Researcher: The surface this nanobody covers is a patch of strands and loops, together with the C-terminal end, of the cyanophage baseplate Pam3 plug gp18 domain-containing protein from Thorsellia anophelis.

The target is: MLKIPLDRDAYFQQSFELSPDYRIQITFRFNSIATDWMIDVFDYHLQRYVAQGVALVVGVPLLWRHPIDYFFLLNDLSGLDIDPFSVNDLANRFEFYVLMKNELKA

The starting nanobody is: EVQLQESGGGLVQAGGSLRLSCAASGSIFNIIMFGWYRQAPGKQREVVAVIFSGGAPLYVDSVKGRFTISRDNAKNTVYLQMNSLKPEDTAVYYCNVLYRNPGVSAEWGKGTLVTVSS

Co-folded model of the target and the binder:
């Protein structure tokens, strides 16, 4: 389980390695019309976006049904389990994790 | 610190039902997920079901449609309803919790034995 740093900007990117030679980039963007946060995930090993425009929803296994070996969890530190709805609340109230799917299986 | 107490294991005939409970106590303010895992004799521990903080469940394919994970947030208790039990379900069942305090921590229960006779 890796904690992904969250920035206070309405648009930012995080790039990191899941394992040696396996790099991904996540774009975080606030949609001011829908008042929600979205992510796009680019996989450098597969050389494609594995997801685009995925809403950040608290407490669900994001991308679990995608044909990749990882998924994401958004955790609300307040315990209210309310999805992020402003630019300021993502980095201030949440932690974001990437997990390998096999971490749950054993 | 968090402590987990499982209950509800026992001996049951094939086709029968059991309900496992796991009560979490201590400083549980921010649960990321609860899980039920099992370990059959001579096998590695495997996931059975998990339930995330948002209420979404996941199941291993061998139990889908037969087992239901649920939680009671007021009691910090997770349940596993096991229906249509098979001899292959015989194992020690472990409760697991993943929570934040202040970093991410995991705790395991001591396990409860489920025996399904043919």
């Amino acid at each position: 389980m890796l904690k992904i740093p969250l920035d206070r900007d309405a648009y930012f990117q995080q790039s990191f390695e899941l394992s040696p030679d396996y790099r991904i980039q996540i774009t975080f963007r606030f949609n001011s019309i829908a008042t929600d946060w979205m992510i796009d995930v680019f996989d450098y090993h597969l050389q494609r976006y594995v997801a685009q425009g995925v809403a950040l929803v608290v407490g669900v296994p994001l991308l679990w049904r995608h044909p990749i070996d990882y998924f994401f969890l958004l955790n609300d530190l307040s315990g209210l389990d309310i999805d992020p709805f402003s630019v300021n609340d993502l980095a201030n109230r949440f932690e974001f994790y990437v997990l390998m799917k096999n971490e749950l299986k054993a | 610190e968090v402590q987990l107490q499982e209950s509800g294991g026992g001996l049951v005939q094939a086709g029968g039902s059991l309900r496992l409970s796991c009560a979490a106590s201590g400083s549980i303010f921010n649960i990321i997920m609860f899980g039920w895992y099992r370990q059959a004799p001579g096998k590695q521990r495997e996931v059975v079901a998990v339930i995330f903080s948002g209420g979404a469940p996941l199941y291993v394919d061998s139990v889908k449609g037969r087992f239901t994970i649920s939680r009671d947030n007021a009691k910090n208790t997770v349940y596993l309803q096991m229906n249509s039990l098979k001899p292959e379900d015989t194992a020690v069942y472990y409760c697991n919790v993943l929570y934040r305090n202040p970093g991410v921590s995991a705790e395991w229960g001591k396990g409860t034995l489920v025996t399904v006779s043919s």

Modeller: All structures and binding effects here come from a prediction model, not from experiments. Numbering runs sequentially along each chain, without an antibody scheme. Each candidate is made from, and compared with, the best design so far, the incumbent.

Researcher: In the binder's CDR1, Asn30 hydrogen-bonds to target Asn75 and the backbone of Asp76 and Leu77. What does Asn30Ser do?

Modeller: Predicted binding is reduced, so the starting design stays. Serine finds no lasting partner here, and binder Val104 loses target Met1 and Tyr97. The shorter side chain probably cannot reproduce asparagine's hydrogen bonds.

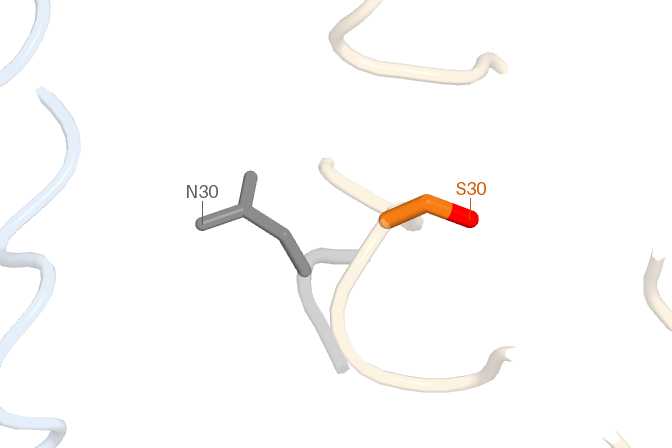
Asn30Ser is shown with the old binder laid onto the new pose, old side chain gray and new orange; target residues, otherwise blue, are too distant to draw. These views use one predicted model apiece and draw its polar contacts as dashes; some don't hold up in repeat predictions, and the text doesn't count them.

Researcher: Nearby Ile32 only grazes target Leu73, Asn75 and Tyr97. What about Ile32Leu?

Modeller: Predicted binding is improved, making this the incumbent. Leu32 rests against target Tyr97. Moving the branch point away from the backbone plausibly lets the side chain fit against the ring.

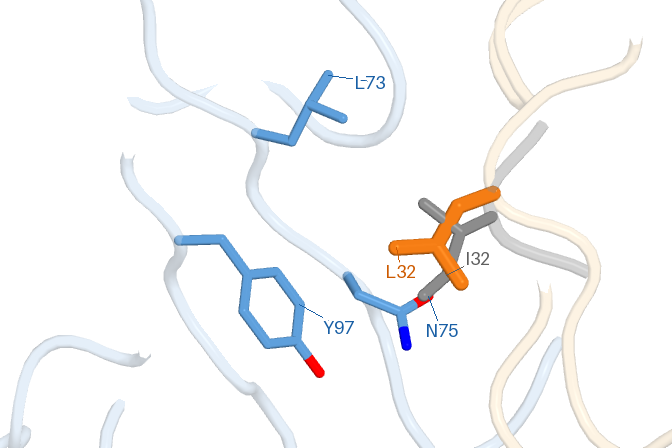
Ile32Leu is shown beside target Leu73, Asn75 and Tyr97.

Researcher: Take Phe29Asn, Asn30Ser, Met33Tyr and, in CDR3, Pro102Asp. Asn30 meets target Asn75 and Asp76, Met33 lies against target Leu104, and the others have no stable partner.

Modeller: This candidate becomes the incumbent, as predicted binding is improved. Ser30 now hydrogen-bonds to target Asn75, Tyr33 keeps the contact with target Leu104, Asn29 brushes target Gly79, and Asp102 stays free. Tyrosine may cover the leucine better, but no substitution can be credited separately. Serine's effect at position 30 may depend on its neighbours.

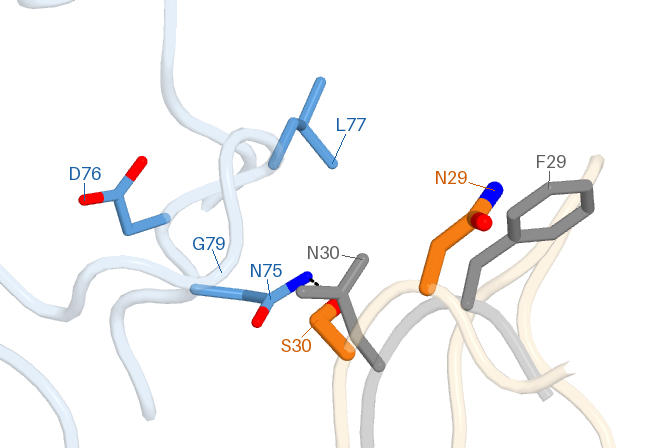
Asn30Ser and Phe29Asn appear with target Asn75, Asp76, Leu77 and Gly79.

Researcher: What of Ser30Arg, Tyr33Met, Asn101Gly and Asp102Gly? The CDR1 pair contacts target Asn75 and Leu104, while the CDR3 pair holds nothing steadily.

Modeller: Predicted binding is greatly reduced, and the nanobody has no reliable placement. Arginine may be too bulky for serine's site, and adjacent glycines could loosen CDR3.

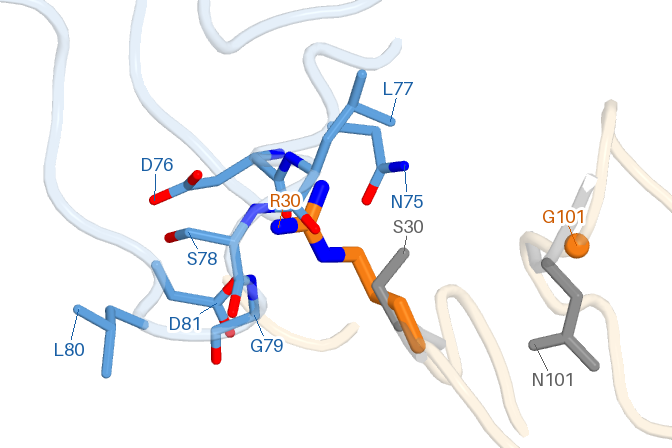
Ser30Arg and Asn101Gly are laid onto the earlier pose, beside target Asn75 through Asp81.

Researcher: In CDR2, Phe52 sits among target Pro61, Phe71, Leu73 and Leu104. Suppose Phe52Val comes with Ser30Ile and Tyr33Phe, at those same CDR1 contacts?

Modeller: Predicted binding is sharply reduced, with no trustworthy pose. Valine probably underfills the hydrophobic patch, and both CDR1 substitutions remove a hydroxyl, including the one bonded to target Asn75.

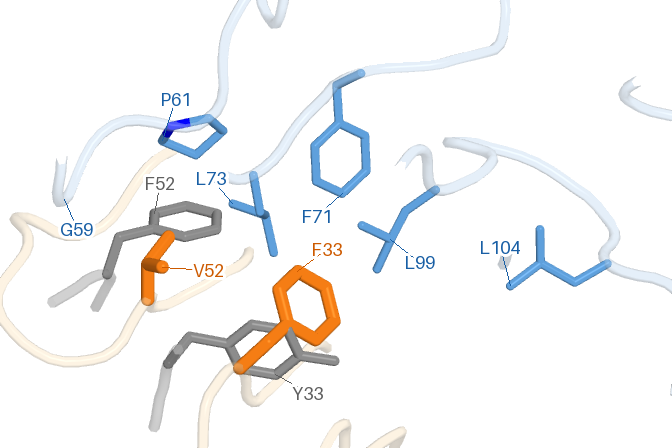
Phe52Val and Tyr33Phe are shown with target Pro61, Phe71, Leu73 and Leu104.

Researcher: And Asn29Leu, Tyr33His and Ser53Phe? Tyr33 covers target Leu104, whereas Asn29 just skims target Gly79, and Ser53 target Gly59 and Asp81.

Modeller: Predicted binding is greatly reduced, and the new contacts are uncertain. Histidine is a more polar partner for leucine, and phenylalanine may crowd the target loops, though either is conjecture.

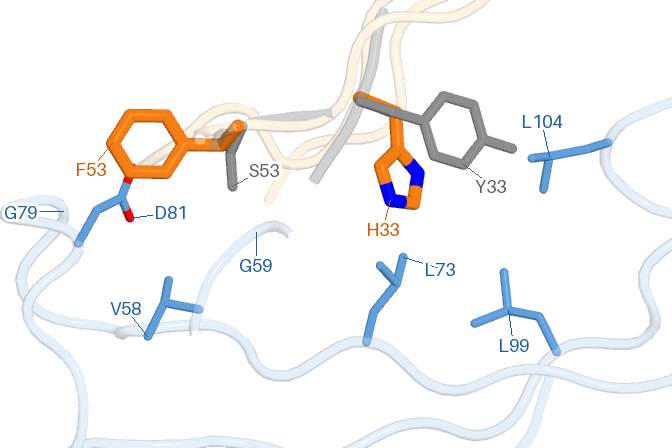
Ser53Phe and Tyr33His are laid onto the earlier pose near target Gly59, Asp81 and Leu104.

Researcher: Consider Val50Gly, Ser53Thr, Ala56Val and Leu98Val. Val50 has no regular contact, Ser53 and Ala56 lightly meet target loops, and Leu98 in CDR3 leans on target Met1.

Modeller: Predicted binding is reduced by a wide margin. The nanobody shifts, bringing Val98 against target Leu99, while Thr53 and Val56 make only glancing contact. Ser30 loses its hydrogen bond, and binder Val104 leaves target Met1 and Tyr97. Smaller residues at 50 and 98 may remove support for the binding face.

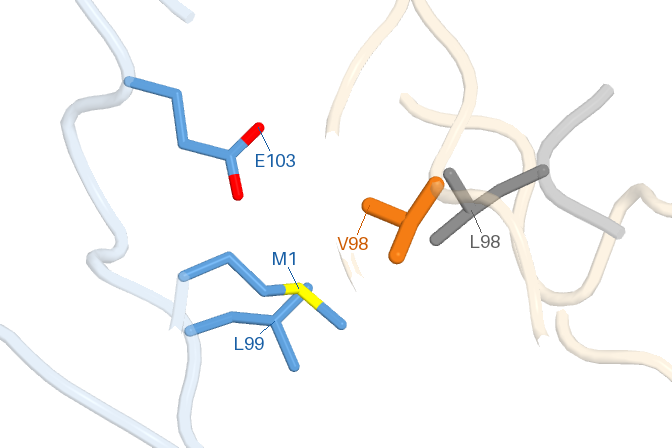
Leu98Val is shown with target Met1, Leu99 and Glu103.

Researcher: How about Leu32Trp, Phe52Ile, Leu58Trp and Val104Arg? Leu32 now lies against target Leu73, Asn75 and Tyr97, and Phe52 fills its hydrophobic patch. Leu58 meets target Trp64, and Val104 target Met1 and Tyr97.

Modeller: Predicted binding is reduced. In a shifted pose, Trp32 adds target Leu74, and Trp58 spreads over target Val60, Pro61, Trp64 and Arg65. But Ile52 lacks target Phe71 and Leu104, Arg104 has no partner, and binder Ser30 and Tyr37 lose their hydrogen bonds. Binder Lys64 also nears the like-charged target Arg65. The added bulk apparently does not repay these costs.

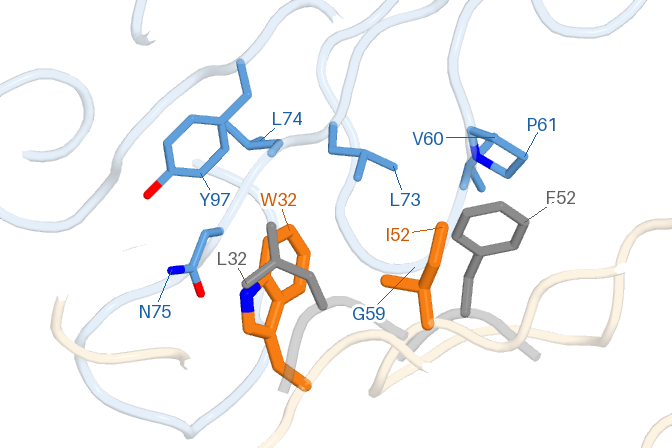
Phe52Ile and Leu32Trp appear with target Pro61, Leu73, Asn75 and Tyr97.

Researcher: Arg100 lies along target Leu77 and forms a salt bridge with target Glu95, and Gly54 bonds backbone to backbone with target Gly59. What happens with Arg100Val and Gly54Ser, plus Tyr33Gln and Ala56Leu beside target Leu104 and Pro61?

Modeller: Predicted binding is greatly reduced, leaving no dependable pose. Valine cannot form the salt bridge, and serine may resist a backbone shape that glycine allows, but their shares are unknown.

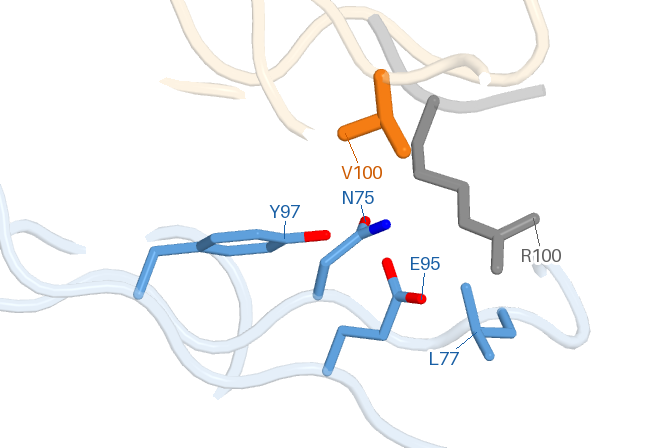
Arg100Val is shown with target Asn75, Leu77, Glu95 and Tyr97.

Researcher: Ala56 makes only faint contact with target Pro61. What does Ala56Pro do?

Modeller: It leaves predicted binding strongly reduced and the placement uncertain. So faint a contact does not explain that. Proline directly before binder Pro57 may force CDR2 into an unsuitable shape.

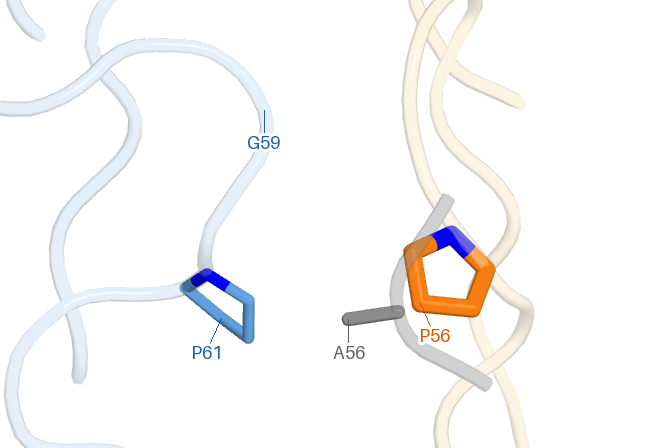
Ala56Pro is shown beside target Gly59 and Pro61.

Researcher: Now Ser30Phe, Leu32Phe, Ser53Gly and Gly54Pro. The first two positions meet target Asn75, and the others target Gly59.

Modeller: Predicted binding is greatly reduced, and no convincing complex emerges. The rings may overcrowd the target strands, while proline at 54 restricts the backbone and removes its amide hydrogen.

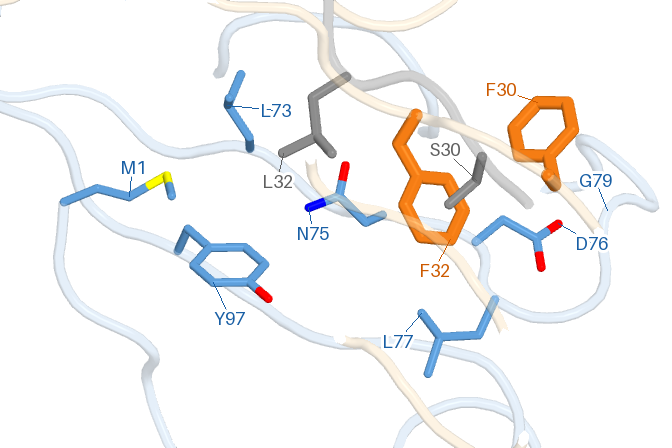
Leu32Phe and Ser30Phe appear with target Leu73, Asn75, Leu77 and Tyr97.

Researcher: What about Ser30Glu, Phe52Leu, Ser53Thr and Arg100Lys? On the target, these positions face Asn75, the hydrophobic patch, Asp81 and Glu95, respectively.

Modeller: Predicted binding is heavily reduced, without a credible pose. Keeping the chemical class may not suffice: leucine lacks phenylalanine's flat face, and lysine lacks arginine's broad hydrogen-bonding tip. The new glutamate could equally be responsible.

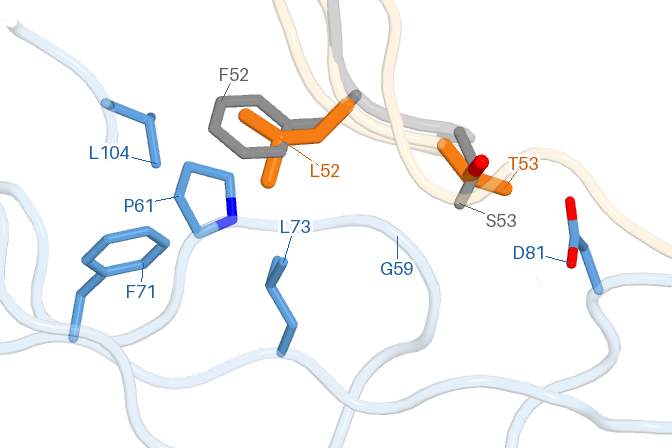
Phe52Leu and Ser53Thr are laid onto the earlier pose near target Pro61, Phe71, Leu73 and Asp81.

Researcher: And Asn29Gly, Ser53Asp and Gly54Ser? The first two residues touch the target only lightly, and Gly54 has its backbone bond to target Gly59.

Modeller: Predicted binding is greatly reduced, and the interface is unresolved. Asp53 might repel target Asp81, and losing Gly54 may again strain the turn.

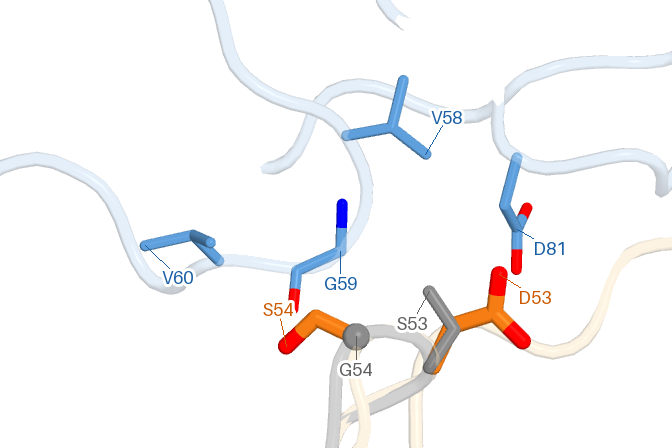
Gly54Ser and Ser53Asp are laid onto the earlier pose beside target Val58, Gly59, Val60 and Asp81.

Researcher: Asn29Met, Phe52Pro and Ser53Val change the same light contacts, along with the ring against target Phe71 and Leu73. How does that fare?

Modeller: Predicted binding is sharply reduced, with no settled placement. Proline probably leaves the hydrophobic patch uncovered and may also distort CDR2.

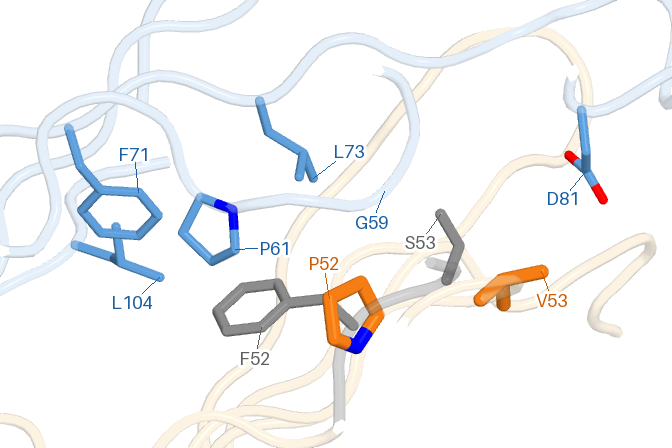
Phe52Pro and Ser53Val are shown with target Pro61, Phe71, Leu73 and Asp81.

Researcher: Take Ala56Pro, Pro57Thr and Leu58Tyr. Ala56 grazes target Pro61, Pro57 has no steady partner, and Leu58 rests on target Trp64.

Modeller: Predicted binding is improved, and all three substitutions pass into the incumbent. Pro56 nestles against target Val60 and Pro61, Tyr58 spans target Trp64 and Lys105, and Thr57 stays free. Since Ala56Pro alone is harmful, its neighbours matter. Removing Pro57 may let the loop accommodate Pro56, and tyrosine's longer reach may also help.

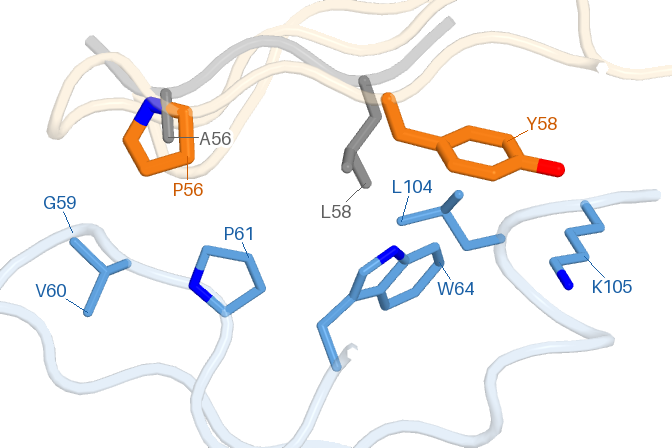
Leu58Tyr and Ala56Pro appear with target Val60, Pro61, Trp64 and Lys105.

Researcher: What of Ser30Ala, Leu32Gly and Arg100Met? Ser30 bonds to target Asn75, Leu32 covers target Asn75 and Tyr97, and Arg100 pairs with target Glu95.

Modeller: Predicted binding is greatly reduced. Ala30 and Gly32 scarcely reach the target. Met100 settles against target Asn75 and Tyr97, but the salt bridge is gone and binder Asp102 sits near target Glu95. Lost packing and charge repulsion probably both contribute.

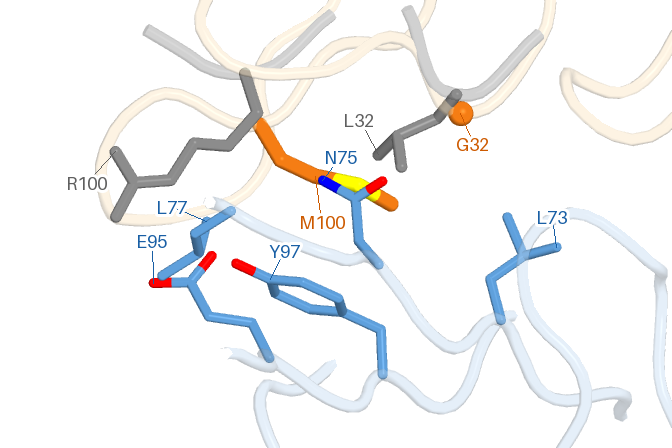
Arg100Met and Leu32Gly are shown with target Leu73, Asn75, Glu95 and Tyr97.

Researcher: And Leu32Gln alone, at that contact with target Asn75 and Tyr97?

Modeller: Predicted binding is strongly reduced, and no pose is reliable. Glutamine is roughly leucine's size but polar, which suggests that this site needs a nonpolar surface.

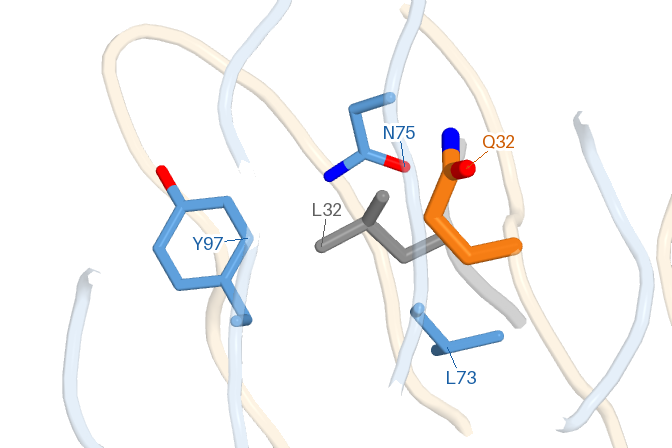
Leu32Gln is shown beside target Leu73, Asn75 and Tyr97.

Researcher: In the incumbent, Tyr33 and Val50 both press on target Leu104, and Ser30 still bonds to target Asn75. What follows from Ser30Gln, Tyr33Asn and Val50Tyr?

Modeller: Greatly reduced predicted binding, with an ill-defined complex. Asparagine would offer the leucine little cover, while tyrosine may not fit in valine's space.

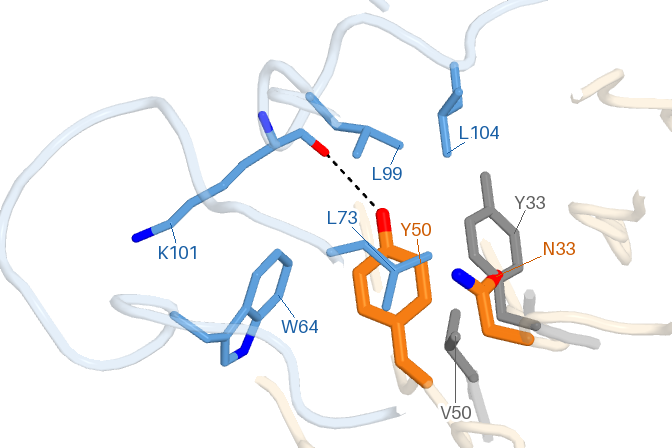
Val50Tyr and Tyr33Asn appear with target Trp64, Leu73, Leu99 and Leu104.

Researcher: How about Phe52Met, Gly54Arg and Leu98Phe? Phe52 fills the hydrophobic patch, Gly54 bonds to target Gly59, and Leu98 now just brushes target Met1 and Leu99.

Modeller: Predicted binding is reduced by a large margin. The pose moves: Arg54 forms a salt bridge with target Asp81, Met52 meets target Gly59 and Leu73, and Phe98 meets target Met1, Leu73 and Tyr97. Meanwhile Ser30, Leu32 and Tyr33 lose target Asn75, Tyr97 and Leu104, respectively. The new contacts seem a poor exchange for that arrangement.

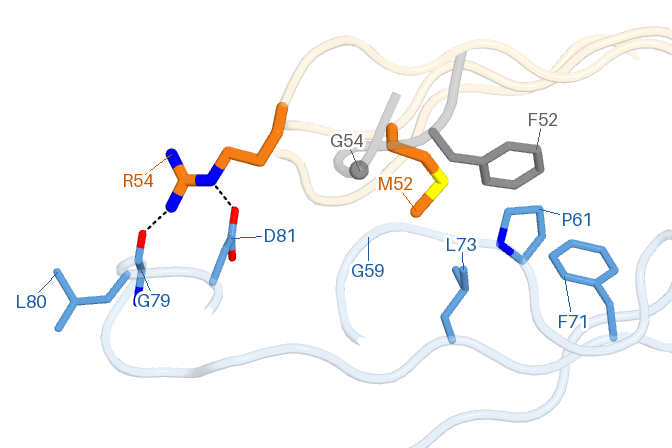
Phe52Met and Gly54Arg are shown with target Gly59, Leu73, Gly79 and Asp81.

Researcher: Which design is best overall?

Modeller: The one carrying Phe29Asn, Asn30Ser, Ile32Leu, Met33Tyr, Ala56Pro, Pro57Thr, Leu58Tyr and Pro102Asp. Its predicted binding is greatly improved over the start, and its interface is modelled with confidence.

Its sequence is: EVQLQESGGGLVQAGGSLRLSCAASGSINSILYFGWYRQAPGKQREVVAVIFSGGPTYYVDSVKGRFTISRDNAKNTVYLQMNSLKPEDTAVYYCNVLYRNDGVSAEWGKGTLVTVSS

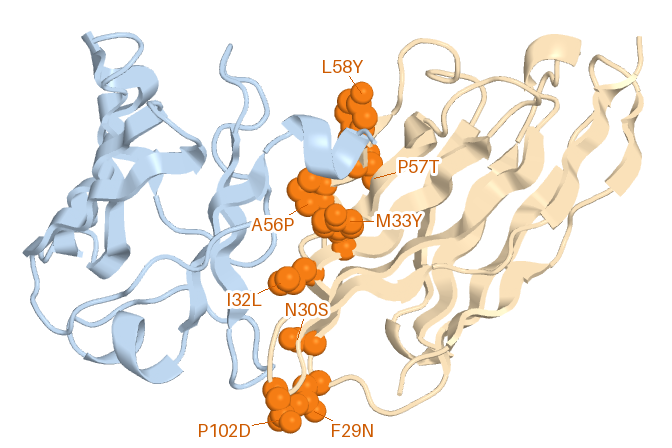
The whole final complex has the target in pale blue and the binder in pale orange, with side chains that differ from the start as orange spheres.

Researcher: So what does this target want from a binder?

Modeller: The predictions favor a closely fitted hydrophobic centre. Binder Phe52 lies over target Pro61, Phe71, Leu73 and Leu104, with Tyr33 and a compact Val50 also around that last leucine. Leucine suits position 32, against target Tyr97, better than isoleucine or glutamine. Further out, Pro56 and Tyr58, accompanied by Thr57, cover target Val60, Pro61, Trp64 and Lys105, and binder Val104 covers target Met1 and Tyr97.

Polar contacts appear to set the alignment: a small Ser30 to target Asn75, Gly54 to the backbone of target Gly59, and a positive Arg100 to target Glu95. Framework Tyr37 and Val47 bond to the target's backbone at Leu104 and Lys105.

The predictions argue against a polar residue at 32 and consecutive prolines at 56 and 57. Less directly, because those substitutions come in groups, they disfavor replacing Phe52, Gly54 or Arg100, enlarging position 30, and adding bulk that gains contacts by displacing the nanobody.